A tyrosine on a helix of a DUF4180 domain-containing protein from Alphaproteobacteria marks the site studied here, with arginines and a leucine nearby. The binder is a nanobody, numbered sequentially along its chain. Every structure and every effect on binding is computed, not measured.

Target: MSTYTLPAAGPPIATEDDARDVVGDALGQGAELVVIPVERLSPDFFRLGTGLAGAVLQKFTNYRLRVAIVGDISAYAAKSAPLRDFVRESNRRGEVRFLASEAEL

Starting nanobody: EVQLVESGGGVVQPGGSLRLSCVASRIIVSYDVMAWYRQTPGNQRDWLATIPPSGDTLYADSVKGRFTVSRDNAKNTVYLQMNSLRPEDTALYYCRDRDDKYWGQGTLVTVSS

In the starting model, the binder's Val33, Thr50, Pro52 and Leu58 surround the target's Tyr63, and framework Trp47 rests on target Leu27 and Gly28. Binder Asp56 forms salt bridges with target Arg20 and Lys59, while binder Asp99 and Lys101 pair with target Arg64 and Glu32. Each mutant is compared with the parent sequence, the best design up to that point.

Binding is evaluated for serine 54 to valine with leucine 58 to glutamate, both in CDR2, and the prediction worsens. In the parent, Ser54 hydrogen-bonds to target Asn62, and Leu58 lies against target Arg20, Val23 and Tyr63. The mutant has no reliable pose. Valine cannot make that hydrogen bond, and glutamate brings charge to a largely hydrophobic patch, so either could be responsible.

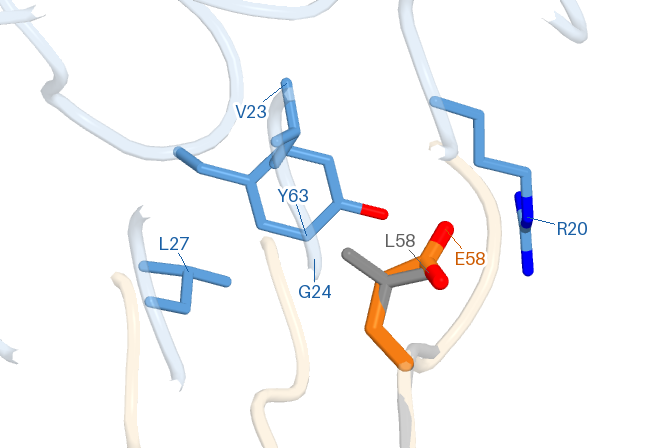
Leucine 58 to glutamate, overlaid on the parent pose, with the old side chain gray, the new one orange and target residues, including Arg20, Val23 and Tyr63, blue. These views use one predicted model apiece and draw its polar contacts as dashes; only those that persist from model to model count as bonds in the text.

Engineered into the parent sequence, tyrosine 31 to isoleucine in CDR1 greatly tightens predicted binding. Tyr31 makes a backbone hydrogen bond to target Arg64, whereas Ile31 has no lasting contact. Its neighbor Asp32 gains a salt bridge to Arg64, and binder Arg98 loses its packing on target Leu27. The benefit seems indirect, perhaps from a shift of the loop. This mutant becomes the parent.

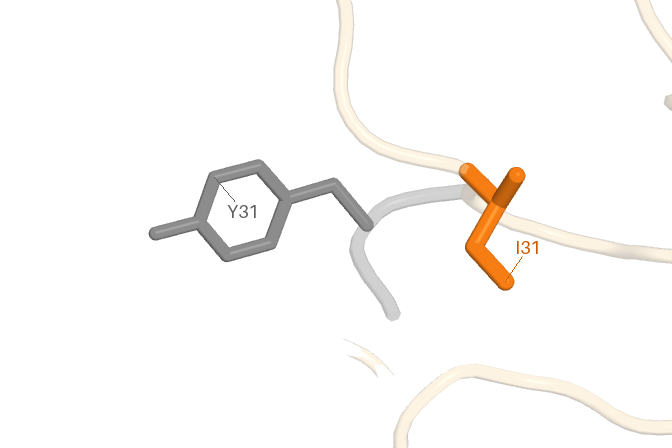
Tyrosine 31 to isoleucine, with no target residue close enough to draw.

Once arginine 98 to tryptophan is made in CDR3, the modelled interaction is severely undermined. Arg98 hydrogen-bonds to the backbone of target Ala31 and Tyr63, and without it no dependable pose emerges. A rigid indole probably cannot replace a long, flexible hydrogen-bond donor.

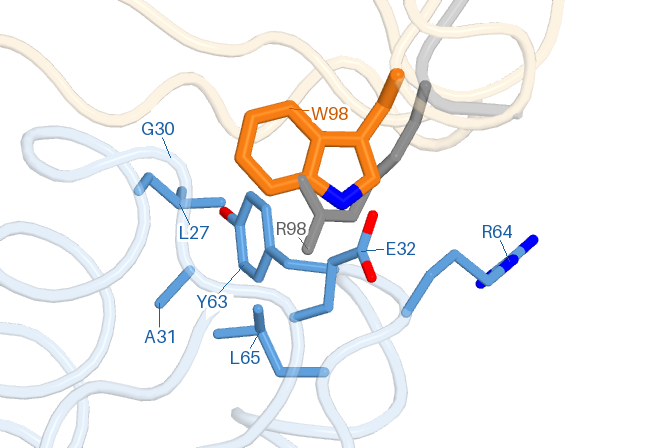
Arginine 98 to tryptophan near target Ala31, Glu32 and Tyr63.

Next to the parent, the mutant combining valine 33 to tyrosine with aspartate 56 to asparagine is predicted to bind far worse. Val33, in CDR1, sits against target Tyr63 and Arg64, where a ring may not fit. Asparagine at CDR2 position 56 removes the charge that pairs with target Arg20 and Lys59. The pose is uncertain, and the two effects cannot be separated.

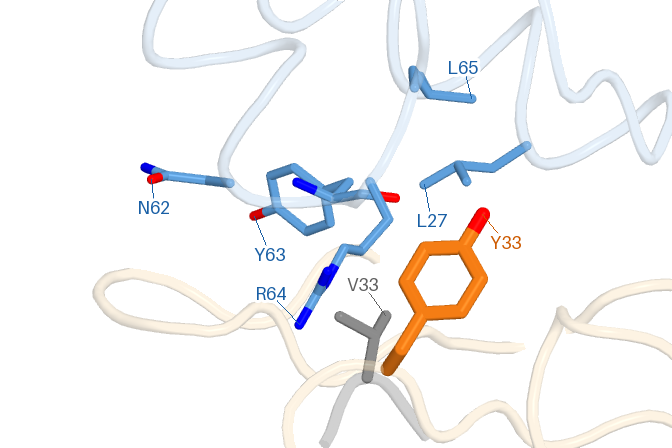
Valine 33 to tyrosine, overlaid on the parent pose, beside target Tyr63 and Arg64.

With threonine 50 to lysine in CDR2, affinity is expected to fall sharply. Thr50 nestles against target Leu27 and Tyr63, and the mutant finds no convincing placement. A long, charged side chain is probably hard to bury between them.

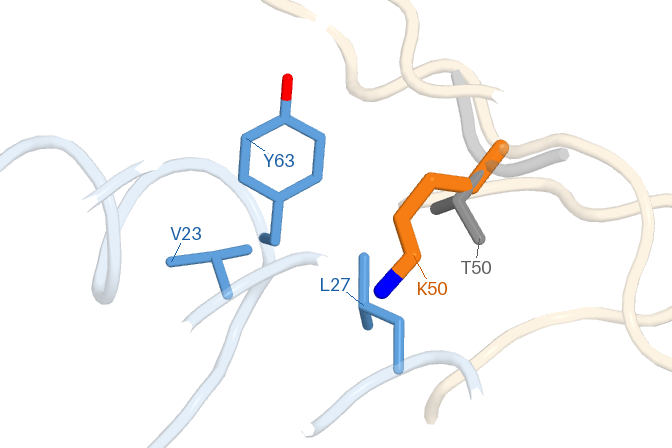
Threonine 50 to lysine, overlaid on the parent pose, near target Leu27 and Tyr63.

The computed verdict on aspartate 32 to asparagine with leucine 58 to methionine is little change. Asn32 gives up the salt bridge and only grazes target Arg64, although binder Ile31 gains a backbone hydrogen bond to it. Met58 keeps leucine's contacts and extends to target Gly24 and Leu27. Gains and losses may cancel, or both mutations may be nearly neutral. The parent is retained.

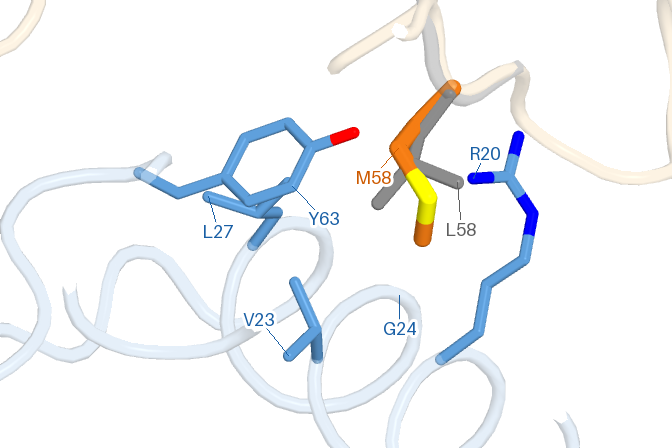
Leucine 58 to methionine among target Arg20, Val23, Gly24, Leu27 and Tyr63.

Evaluated alone, threonine 50 to serine hurts predicted binding. Ser50 still touches target Tyr63 but no longer reaches Leu27, which suggests that threonine's methyl group fills useful space. Taken with the lysine result, this points to a snug fit.

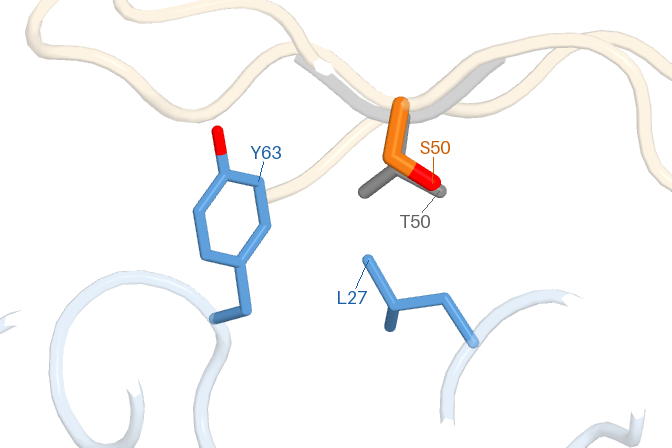
Threonine 50 to serine beside target Leu27 and Tyr63.

Introduced together, leucine 58 to valine and arginine 98 to tyrosine greatly loosen modelled binding, leaving no trustworthy pose. Valine has less reach toward target Arg20, Val23 and Tyr63, and tyrosine lacks the guanidinium that bonds to the target backbone. Neither can be singled out.

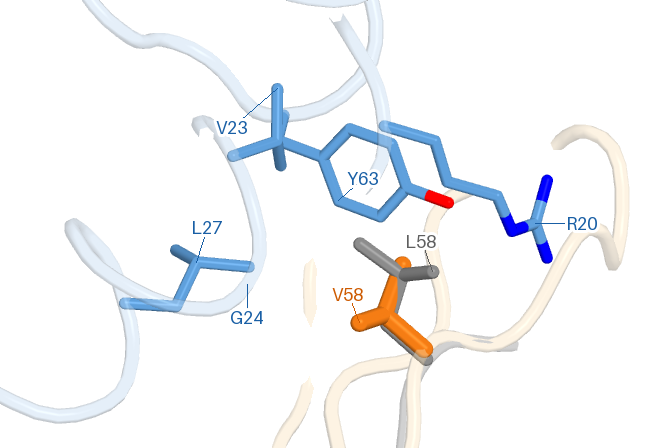
Leucine 58 to valine near target Arg20, Val23 and Tyr63.

Once leucine 58 to threonine is made, the predicted interaction is badly weakened and the pose becomes unreliable. This mutation isolates position 58. A shorter, more polar side chain probably covers target Val23 and Tyr63 too poorly.

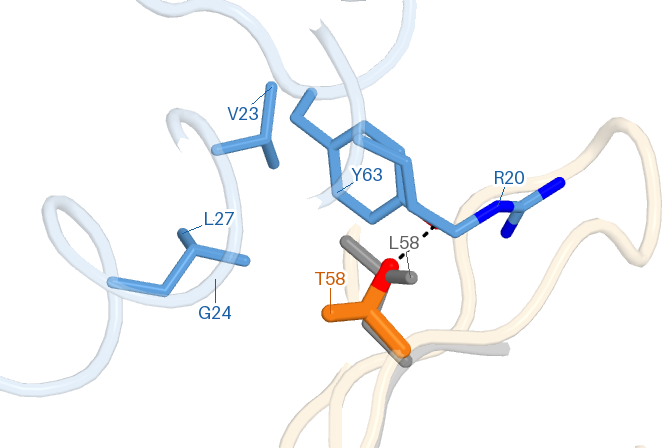
Leucine 58 to threonine near target Arg20, Val23 and Tyr63.

Next to the parent, the leucine 58 to isoleucine mutant is predicted to bind better. Ile58 keeps the contacts with target Arg20, Val23 and Tyr63 and adds Leu27. It matches leucine in size and hydrophobicity, so its different branching seems to suit the patch. The mutation is carried forward.

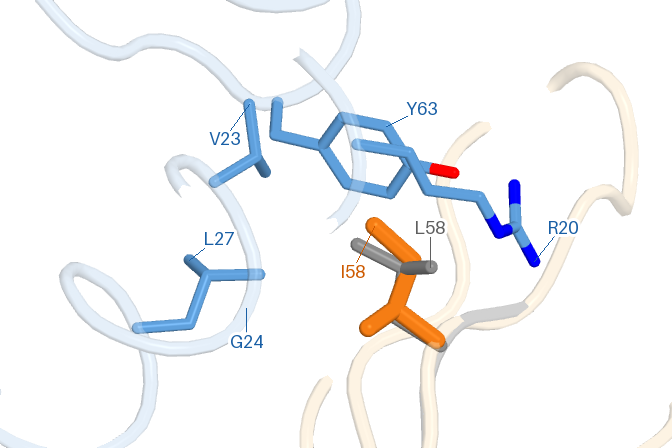
Leucine 58 to isoleucine among target Arg20, Val23, Leu27 and Tyr63.

With proline 52 to phenylalanine in CDR2, computed affinity drops steeply. Pro52 rests on target Tyr63, and no credible pose survives its replacement. The much larger ring probably crowds the tyrosine.

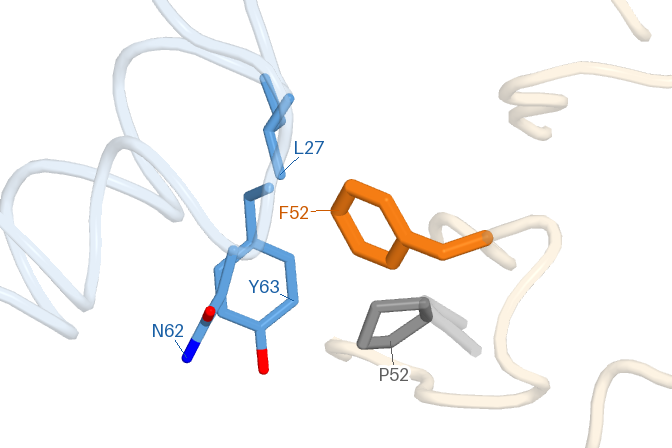
Proline 52 to phenylalanine beside target Asn62 and Tyr63.

For aspartate 32 to leucine, the verdict is much worse predicted binding, with no settled pose. Asp32 lies against target Arg64 and forms a salt bridge with it, which leucine cannot do. Since asparagine is tolerated in the Met58 mutant, losing polarity may matter more than losing charge.

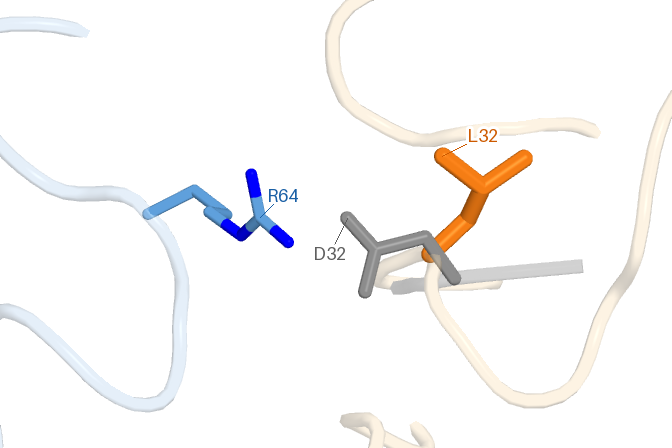
Aspartate 32 to leucine, overlaid on the parent pose, beside target Arg64.

Tested alone, serine 54 to aspartate helps predicted binding. In the current parent, Ser54 no longer holds a steady contact. Asp54 restores the hydrogen bond to target Asn62, and binder Pro52 regains its packing there. A carboxylate reaches farther than a hydroxyl and plausibly makes a better acceptor for the asparagine amide. Asp54 joins the parent sequence.

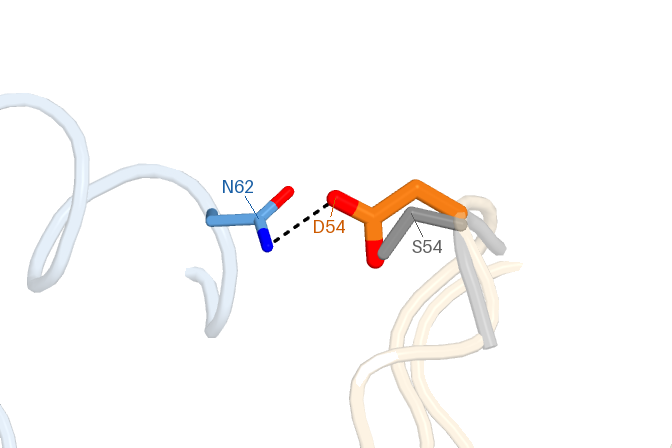
Serine 54 to aspartate beside target Asn62.

Built into the parent, aspartate 32 to valine with aspartate 56 to arginine loosens computed binding drastically, and the pose is indeterminate. Val32 cannot pair with target Arg64, while Arg56 would face the like charges of target Arg20 and Lys59. Either could explain the loss.

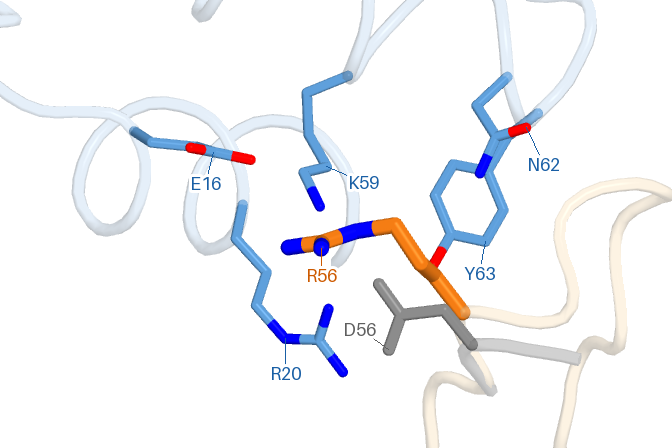
Aspartate 56 to arginine, overlaid on the parent pose, near target Arg20, Lys59 and Tyr63.

Once aspartate 56 to glutamate and arginine 98 to leucine are made, the modelled interaction is severely undermined, with no reliable placement. Glutamate keeps the charge facing target Arg20 and Lys59 but lengthens the side chain. Leucine cannot reproduce arginine's hydrogen bond to the backbone of target Ala31. The result does not show whether glutamate alone would be tolerated.

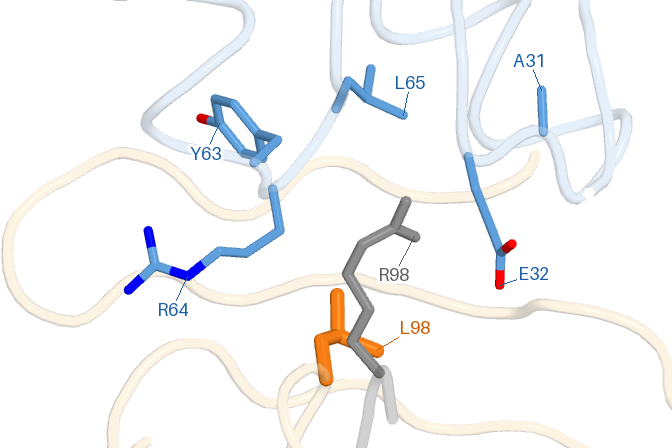
Arginine 98 to leucine near target Ala31, Glu32 and Tyr63.

Next to the parent, the mutant with proline 52 to alanine and proline 53 to leucine is predicted to bind better. Ala52 keeps the packing on target Asn62 and Tyr63. Pro53 only brushes target Asn62 and Arg64, and Leu53 makes no stable contact. Farther along CDR2, Asp56 gains packing and a further hydrogen bond with Tyr63, and the Thr57 backbone now bonds to it too. Removing the prolines may let the loop settle around the tyrosine, though neither mutation can be credited alone. Both are kept.

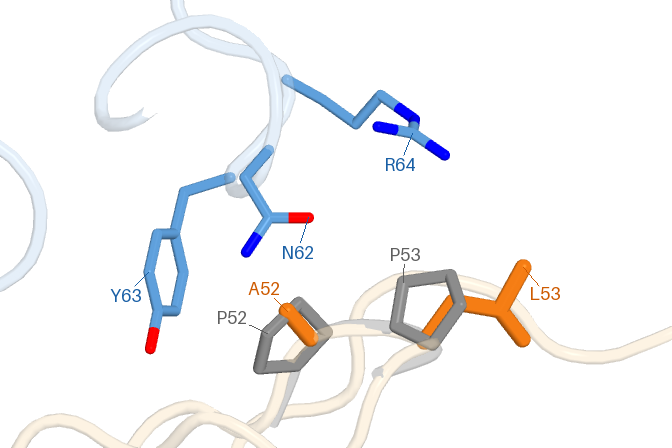
Proline 52 to alanine and proline 53 to leucine near target Asn62, Tyr63 and Arg64.

That mutant is the best design overall, carrying Ile31, Ala52, Leu53, Asp54 and Ile58. It has a confidently modelled interface and is predicted to bind far better than the starting nanobody.

Final nanobody: EVQLVESGGGVVQPGGSLRLSCVASRIIVSIDVMAWYRQTPGNQRDWLATIALDGDTIYADSVKGRFTVSRDNAKNTVYLQMNSLRPEDTALYYCRDRDDKYWGQGTLVTVSS

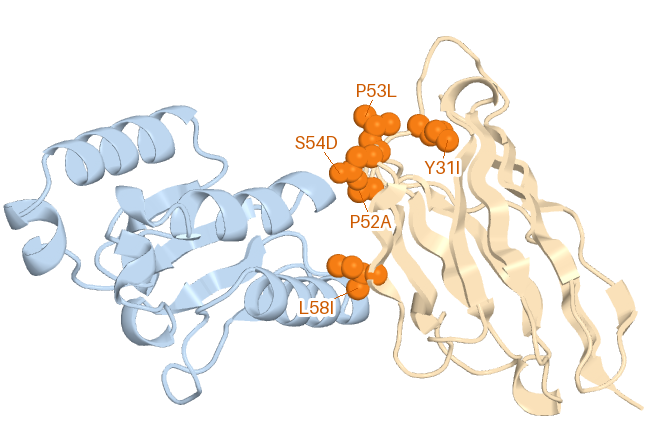
The final complex, with the target pale blue, the binder pale orange and side chains that differ from the start as orange spheres.

The predictions favor a binder that fits closely around the target's Tyr63, with compact side chains such as Val33, Thr50 and Ala52. Binder position 58 needs a sizable hydrophobic residue against target Arg20, Val23 and Leu27, with isoleucine the best tried. Trp47 also covers Leu27 but is never varied.

Around this core, the models favor aspartates: at binder position 32 for target Arg64, at 54 for Asn62, and at 56 for Arg20 and Lys59. Binder Arg98 is worth keeping for its bonds to the target backbone. The evidence for Val33 and Asp56 comes only from double mutants. Position 31 does better with isoleucine than tyrosine despite making no steady contact. The predictions argue against bulk at 52, lysine or serine at 50, a short polar residue at 58, a hydrophobic one at 32 and an aromatic ring at 98.